Designing a nanobody against a DUF5680 domain-containing protein

A surface that mixes oily and charged side chains poses a chemical problem: a binder must cover the nonpolar groups without stripping water from charges that it cannot pair. The DUF5680 domain-containing protein from Candidatus Campbellbacteria presented such a site, with aromatic and aliphatic residues set among arginines and other polar groups on strands and loops.

Target sequence: MSDELRRIAEGVRVVGFESGRNISQITVQDIQDFYWEAMQTVGWPTEKVNPCNNHVKPGYKYLRHQIGRFIFVDEWSSHANGRSEGKTTIWFGFNPVWVMSYCGWYPKEVIPFLKVALMEMIEARHFTGGRGNNYYYDKNYPDLAYFNDVERAKLFSGFVGEEKIYKSINDGSDNTLVGLHRYQGMSLI

Starting nanobody: AVQLQASGGGFVQPGGSLRLSCAASGFTFGIIEMGWFRQAPGKEREFVSAIEISSNTPYYADSVKGRFTISRDNSKNTVYLQMNSLRAEDTATYYCAALVFSPGSGVLPKVYWGQGTQVTVSS

All structures and outcomes came from structure prediction and its scoring of the interface, and none was confirmed by experiment. Residues are numbered sequentially along each chain, not by an antibody scheme.

In the starting model, the target's Phe94 was surrounded by nanobody residues Glu33, Phe37, Ala97, Leu99 and Val111. The target's Arg69 formed a salt bridge with nanobody Glu33 and lay against nanobody Tyr59. CDR3, the third of the nanobody's binding loops, stretched across the target's strands. Each step mutated the parent sequence, meaning the best nanobody found up to that point.

1. Val107→Leu + Leu108→His + Pro109→Trp made predicted binding far weaker. In the parent sequence, these CDR3 residues lay across the target: Val107 against its Asn54, Tyr62 and Glu75, Leu108 against its Val73, and Pro109 against its Ile71 and Trp91. The variant could not be placed reliably. Added bulk and polarity may have spoiled the fit, but no single mutation could be blamed.

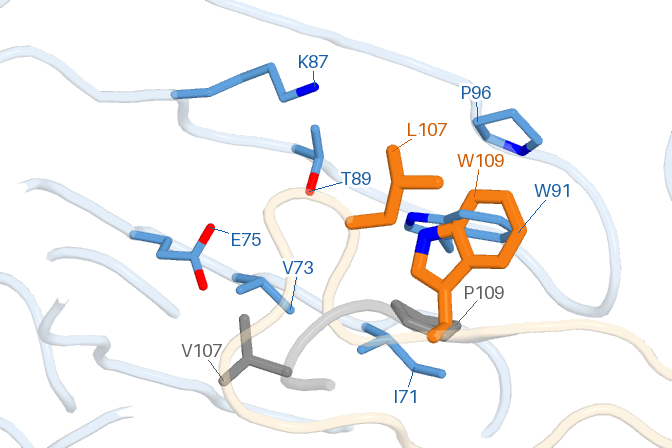
Val107→Leu and Pro109→Trp are laid onto the parent pose near target Ile71, Val73, Glu75 and Trp91, with old side chains gray, new ones orange and target residues blue. Only one of the repeated predictions is pictured each time, with dashes for its possible hydrogen bonds; the text goes by what most predictions agree on, which may be fewer bonds.

2. Pro103→Leu was predicted to be neutral, and the parent sequence was kept. Proline and leucine alike only grazed Val56 in a loop of the target. This CDR3 side chain apparently buried too little surface for the exchange to matter.

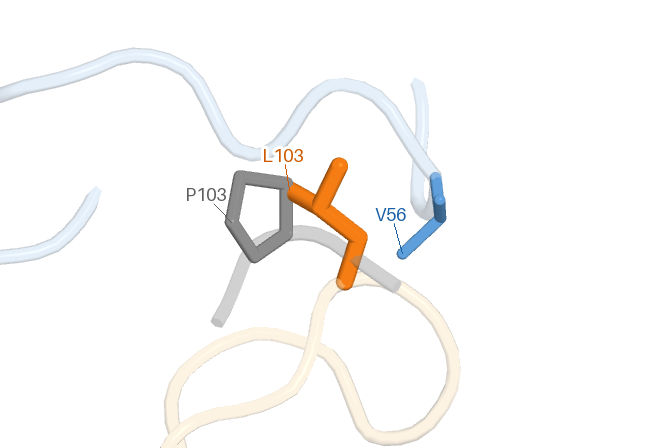
Pro103→Leu is shown beside target Val56.

3. Ile32→Gln, in CDR1, was predicted to be strongly deleterious. The isoleucine had rested on Ile71 in a target strand, pairing hydrocarbon with hydrocarbon, and the glutamine variant gave no dependable model of the complex. An amide is costly to bury without a hydrogen-bond partner, which may explain why it suited this spot poorly.

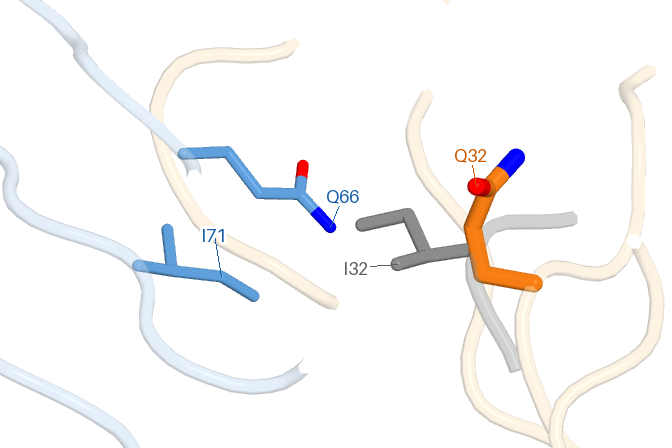
Ile32→Gln is shown with target Gln66 and Ile71.

4. Pro109→Leu was far inferior by the score. The proline ring had sat against the target's Ile71 and Trp91, whereas the variant's binding position was uncertain. Since leucine is also nonpolar, hydrophobicity alone was evidently insufficient. Proline restricts the backbone, and with these neighbouring residues it may have held CDR3 in a suitable shape.

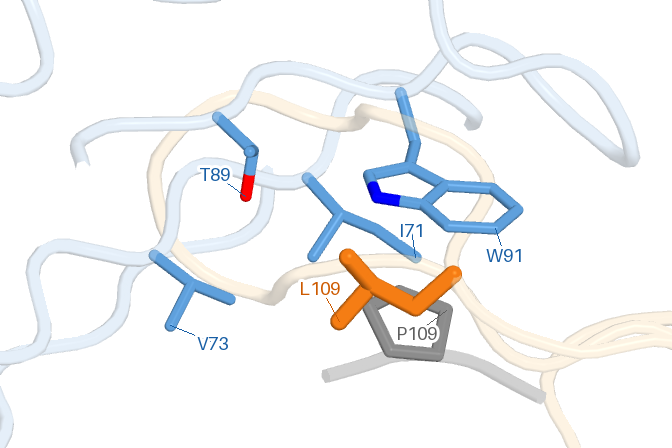
Pro109→Leu is overlaid on the parent pose near target Ile71, Val73 and Trp91.

5. Gly106→Pro + Pro109→Leu was expected to hurt binding severely. Gly106 in CDR3 had only brushed the target's Val56 and Arg64, and no trustworthy complex emerged for the variant. Pro109→Leu had caused a large loss alone, so this step showed only that a proline earlier in the loop did not compensate.

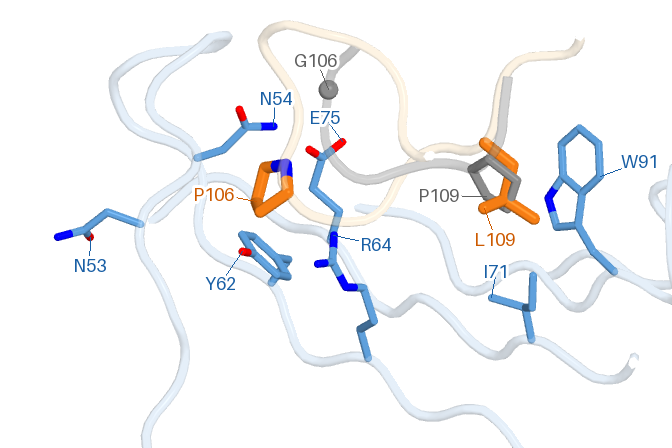
Gly106→Pro + Pro109→Leu is overlaid on the parent pose near target Asn54, Arg64, Ile71 and Trp91.

6. Phe101→Gln left predicted binding about the same and was not adopted. The CDR3 phenyl ring had leaned on the target's Arg64, which glutamine scarcely reached. The nanobody also shifted, bringing its framework Phe47 against the target's Glu18. That gain may have offset the loss, so the ring was not necessarily idle.

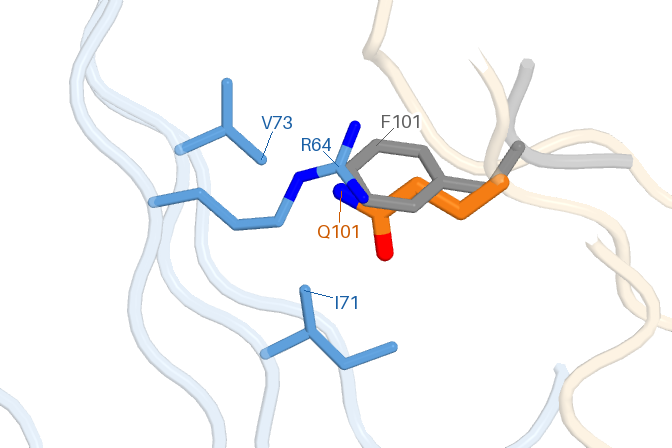
Phe101→Gln is shown with target Arg64, Ile71 and Val73.

7. With Gly106→Tyr + Pro109→Ile, predicted binding was much weaker. A large ring replaced a flexible glycine, and a branched side chain replaced the proline that had met the target's Ile71 and Trp91. The model was too uncertain to reveal new contacts. The result fitted a role for proline in this version of the loop, although the tyrosine could also have contributed.

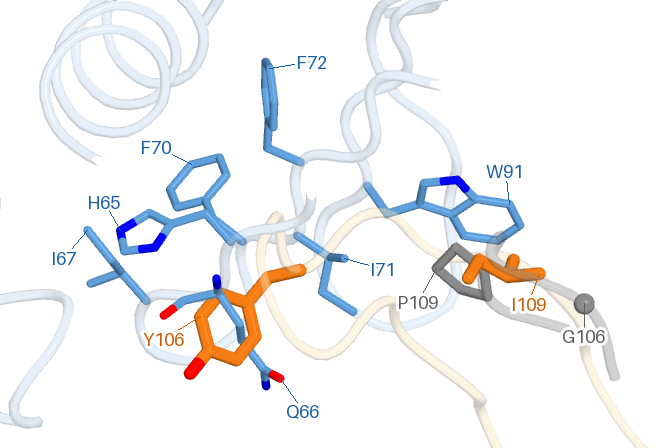
Gly106→Tyr + Pro109→Ile is overlaid on the parent pose near target Gln66, Ile71 and Trp91.

8. Gly104→Phe was about equal to the parent sequence by the score and was set aside. The CDR3 glycine had made slight contact with the target's Val56, while phenylalanine lay against its His55. The nanobody moved, and its Glu52 settled on the target's Gly68. These added contacts brought no clear predicted gain.

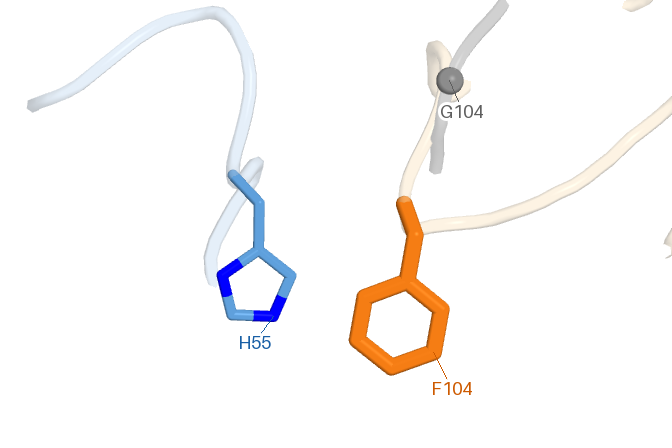
Gly104→Phe is shown beside target His55, with the parent nanobody laid onto the new pose.

9. Ile32→Lys + Gly35→Tyr + Tyr59→Gln was predicted to be highly deleterious. In CDR1, Ile32 had contacted the target's Ile71 and Gly35 had lain at the edge of its Phe94; in CDR2, Tyr59 had flanked its Arg69. No reliable arrangement was found for the variant. A charge beside hydrocarbon, crowding near the phenyl ring and loss of an aromatic partner for arginine were all plausible causes.

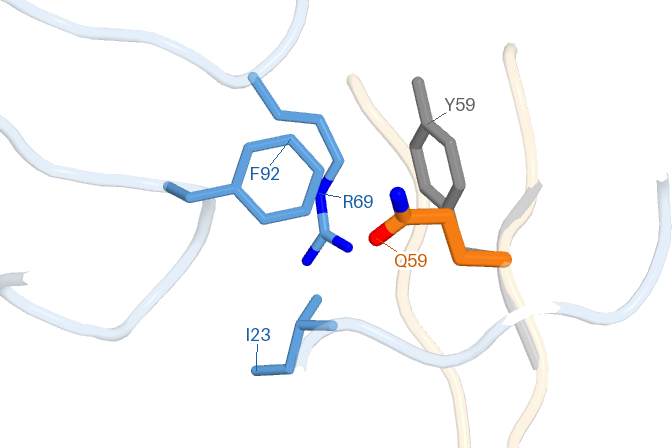
Tyr59→Gln is overlaid on the parent pose near target Ile23, Arg69 and Phe92.

10. Gly35→Glu + Tyr59→Glu + Phe101→Glu was greatly inferior by the score. Tyr59 and Phe101 had lain against the target's Arg69 and Arg64, respectively, so acids might seem complementary, yet the complex could not be modelled with confidence. Charge may have been a poor substitute for aromatic surface, or Glu35 may have been unwelcome beside the target's Phe94.

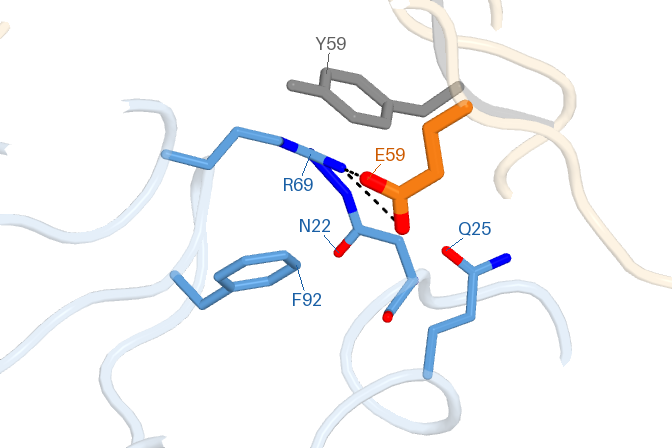
Tyr59→Glu is shown with target Asn22, Gln25, Arg69 and Phe92.

11. Ser102→Asn + Val107→Asp + Pro109→Leu gave far weaker predicted binding. Ser102 had held no steady contact, whereas Val107 had touched the target's Asn54, Tyr62 and Glu75, and Pro109 its Ile71 and Trp91. The variant's placement was unresolved. Because Pro109→Leu alone had been damaging in this parent sequence, little could be inferred about the other two mutations.

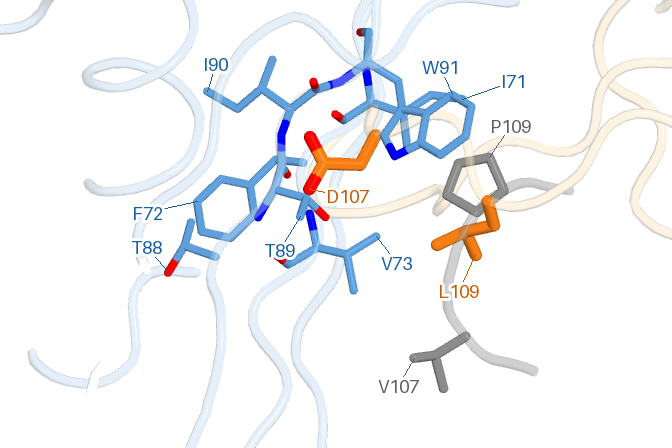
Val107→Asp and Pro109→Leu are overlaid on the parent pose near target Ile71, Val73 and Trp91.

12. Ile32→Phe was expected to hurt binding greatly. Isoleucine's contact with the target's Ile71 gave way to a model with no credible binding position. As both polar glutamine and nonpolar phenylalanine had fared poorly, the position probably depended on isoleucine's size and branched shape as well as its hydrophobicity.

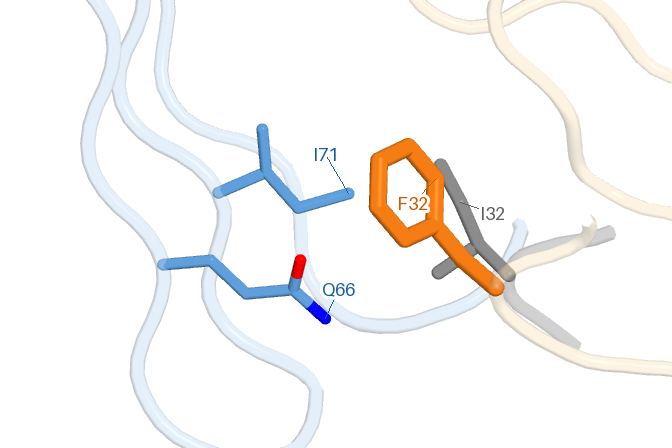
Ile32→Phe is shown with target Gln66 and Ile71.

13. Pro109→Gly was predicted to be severely deleterious. Glycine removed the ring that had rested on the target's Ile71 and Trp91 and also freed the backbone, and the nanobody no longer docked convincingly. Both smaller and larger replacements had now lost, suggesting that the starting loop relied on proline's particular geometry.

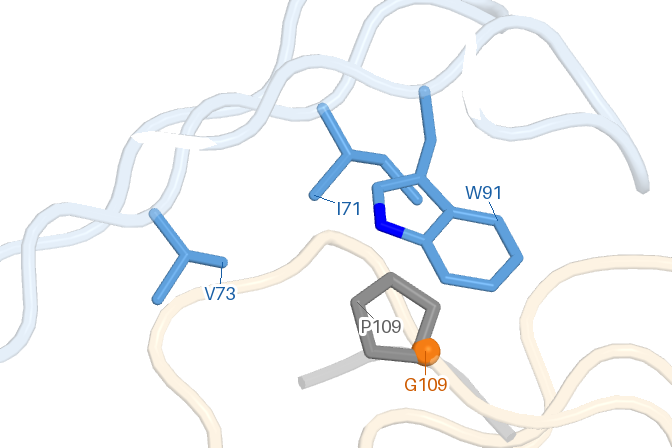
Pro109→Gly is overlaid on the parent pose near target Ile71, Val73 and Trp91.

14. Glu52→Leu made predicted binding stronger and entered the parent sequence. The CDR2 glutamate had only skirted the target's Gln66 and Gly68; leucine lay against that glycine, and the nanobody shifted. Glycine leaves its backbone accessible and offers no positive charge, so a nonpolar side chain could probably cover it more cheaply than a carboxylate that had to shed water.

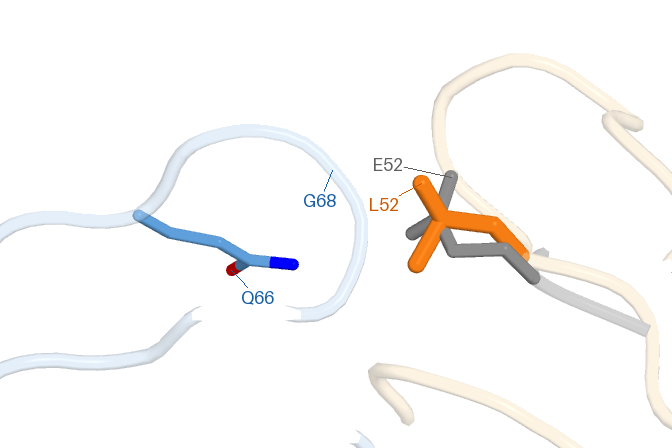
Glu52→Leu is shown with target Gln66 and Gly68.

15. Gly104→Asn + Gly106→Pro was superior by the score, and both mutations were carried forward. Each glycine had made only glancing contact with the target's Val56. Asn104 did likewise, but Pro106 pressed against that valine and formed a backbone hydrogen bond to the target's Arg64. Replacing glycines may also have stiffened CDR3. The contacts pointed to proline, although neither mutation was tested alone.

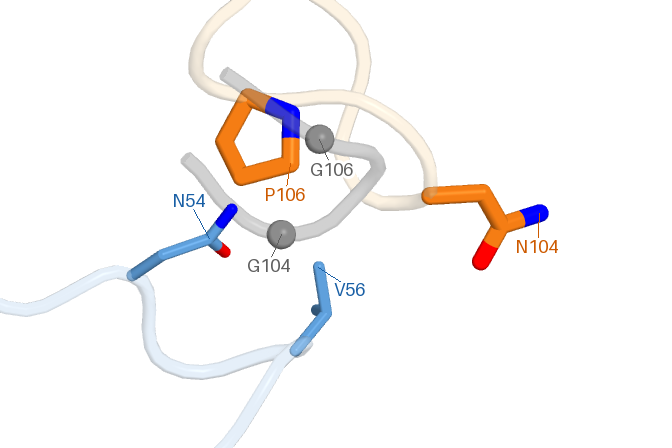
Gly104→Asn + Gly106→Pro is shown with target Asn54 and Val56.

16. After Phe101→Glu + Val107→Trp, predicted binding was far weaker, and the parent sequence stood. Glu101 gained a salt bridge with the target's Arg64 but lacked phenylalanine's contact with its Ile71. Val107 had lain on the target's Asn54 and Tyr62, with a backbone hydrogen bond to its Arg64, whereas tryptophan merely grazed its Val56. Nanobody Pro106 also lost its hydrogen bond, and Leu108 left the target's Val73. The salt bridge apparently could not repay this wider disruption.

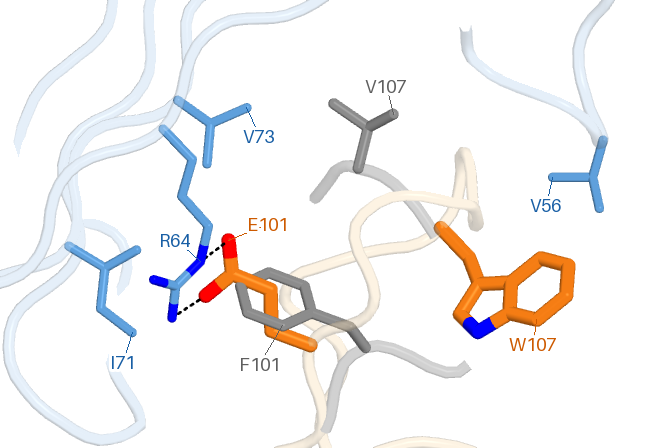
Phe101→Glu + Val107→Trp is shown near target Val56, Arg64, Ile71 and Val73, with the parent nanobody laid onto the new pose.

17. Pro106→Ala + Val107→Asp + Pro109→Leu was predicted to be beneficial and was adopted. Ala106 traded proline's contacts for packing and a backbone hydrogen bond with the target's Lys57, while Asp107 made no steady contact. Leu109 covered the target's Ile71 and Trp91 and also its Val73, which nanobody Leu108 released. Nanobody Pro103 formed a backbone-to-backbone hydrogen bond with target His55, Phe101 exchanged target Ile71 for Tyr62, and Leu99 left target Gly93. Asp107 and Leu109 had lost in step 11, but were now accompanied by Leu52, Ser102, Asn104 and Ala106. This context probably allowed a different loop arrangement that accommodated leucine, though no mutation could be credited individually.

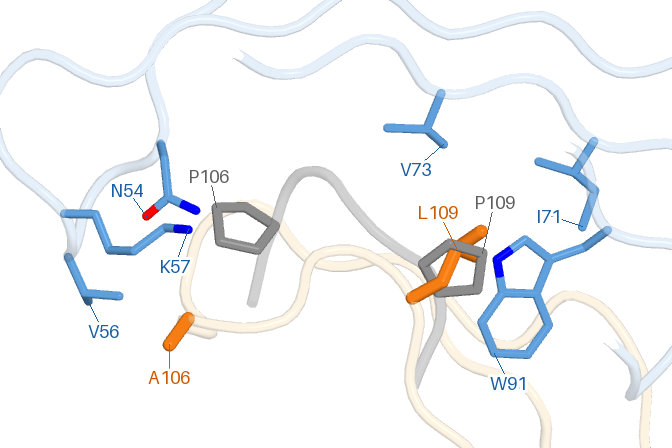
Pro106→Ala and Pro109→Leu are shown near target Val56, Lys57, Ile71, Val73 and Trp91, with the parent nanobody laid onto the new pose.

The design from step 17 was the best overall, far superior to the start by the score and with a confidently predicted interface. Its net mutations were Glu52→Leu + Gly104→Asn + Gly106→Ala + Val107→Asp + Pro109→Leu.

Final nanobody: AVQLQASGGGFVQPGGSLRLSCAASGFTFGIIEMGWFRQAPGKEREFVSAILISSNTPYYADSVKGRFTISRDNSKNTVYLQMNSLRAEDTATYYCAALVFSPNSADLLKVYWGQGTQVTVSS

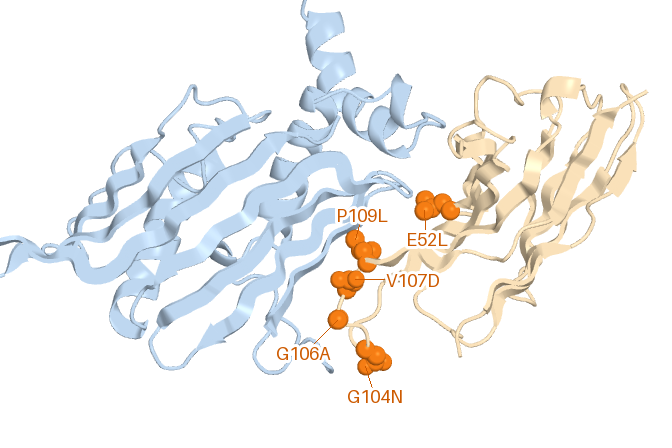
The final complex is shown with the target pale blue, the nanobody pale orange and the side chains that differ from the start as orange spheres.

The predictions favoured a binder that covered the target's Ile71, Val73, Trp91 and Phe94 with closely fitting nonpolar groups. Isoleucine was preferred at nanobody position 32, and leucine was preferred to glutamate at position 52, over the target's Gly68. Nanobody Phe37, Ala97, Leu99 and Val111 enclosed the target's Phe94, and Glu33 paired with its Arg69, although none of these was varied. Aromatic side chains at nanobody positions 59 and 101 lay against the target's arginines, with glutamine tolerated at 101.

Along the target loop from Asn54 to Lys57, the favoured design made hydrogen bonds through nanobody residues 103 to 106, mostly involving backbone. Position 109 needed a nonpolar residue matched to the rest of CDR3: proline in the starting loop and leucine in the final one. The predictions disfavoured polar or aromatic replacements at position 32, combinations that enlarged Gly35 or exchanged the interface aromatics for acids, and replacement of Pro109 without a supporting sequence around it.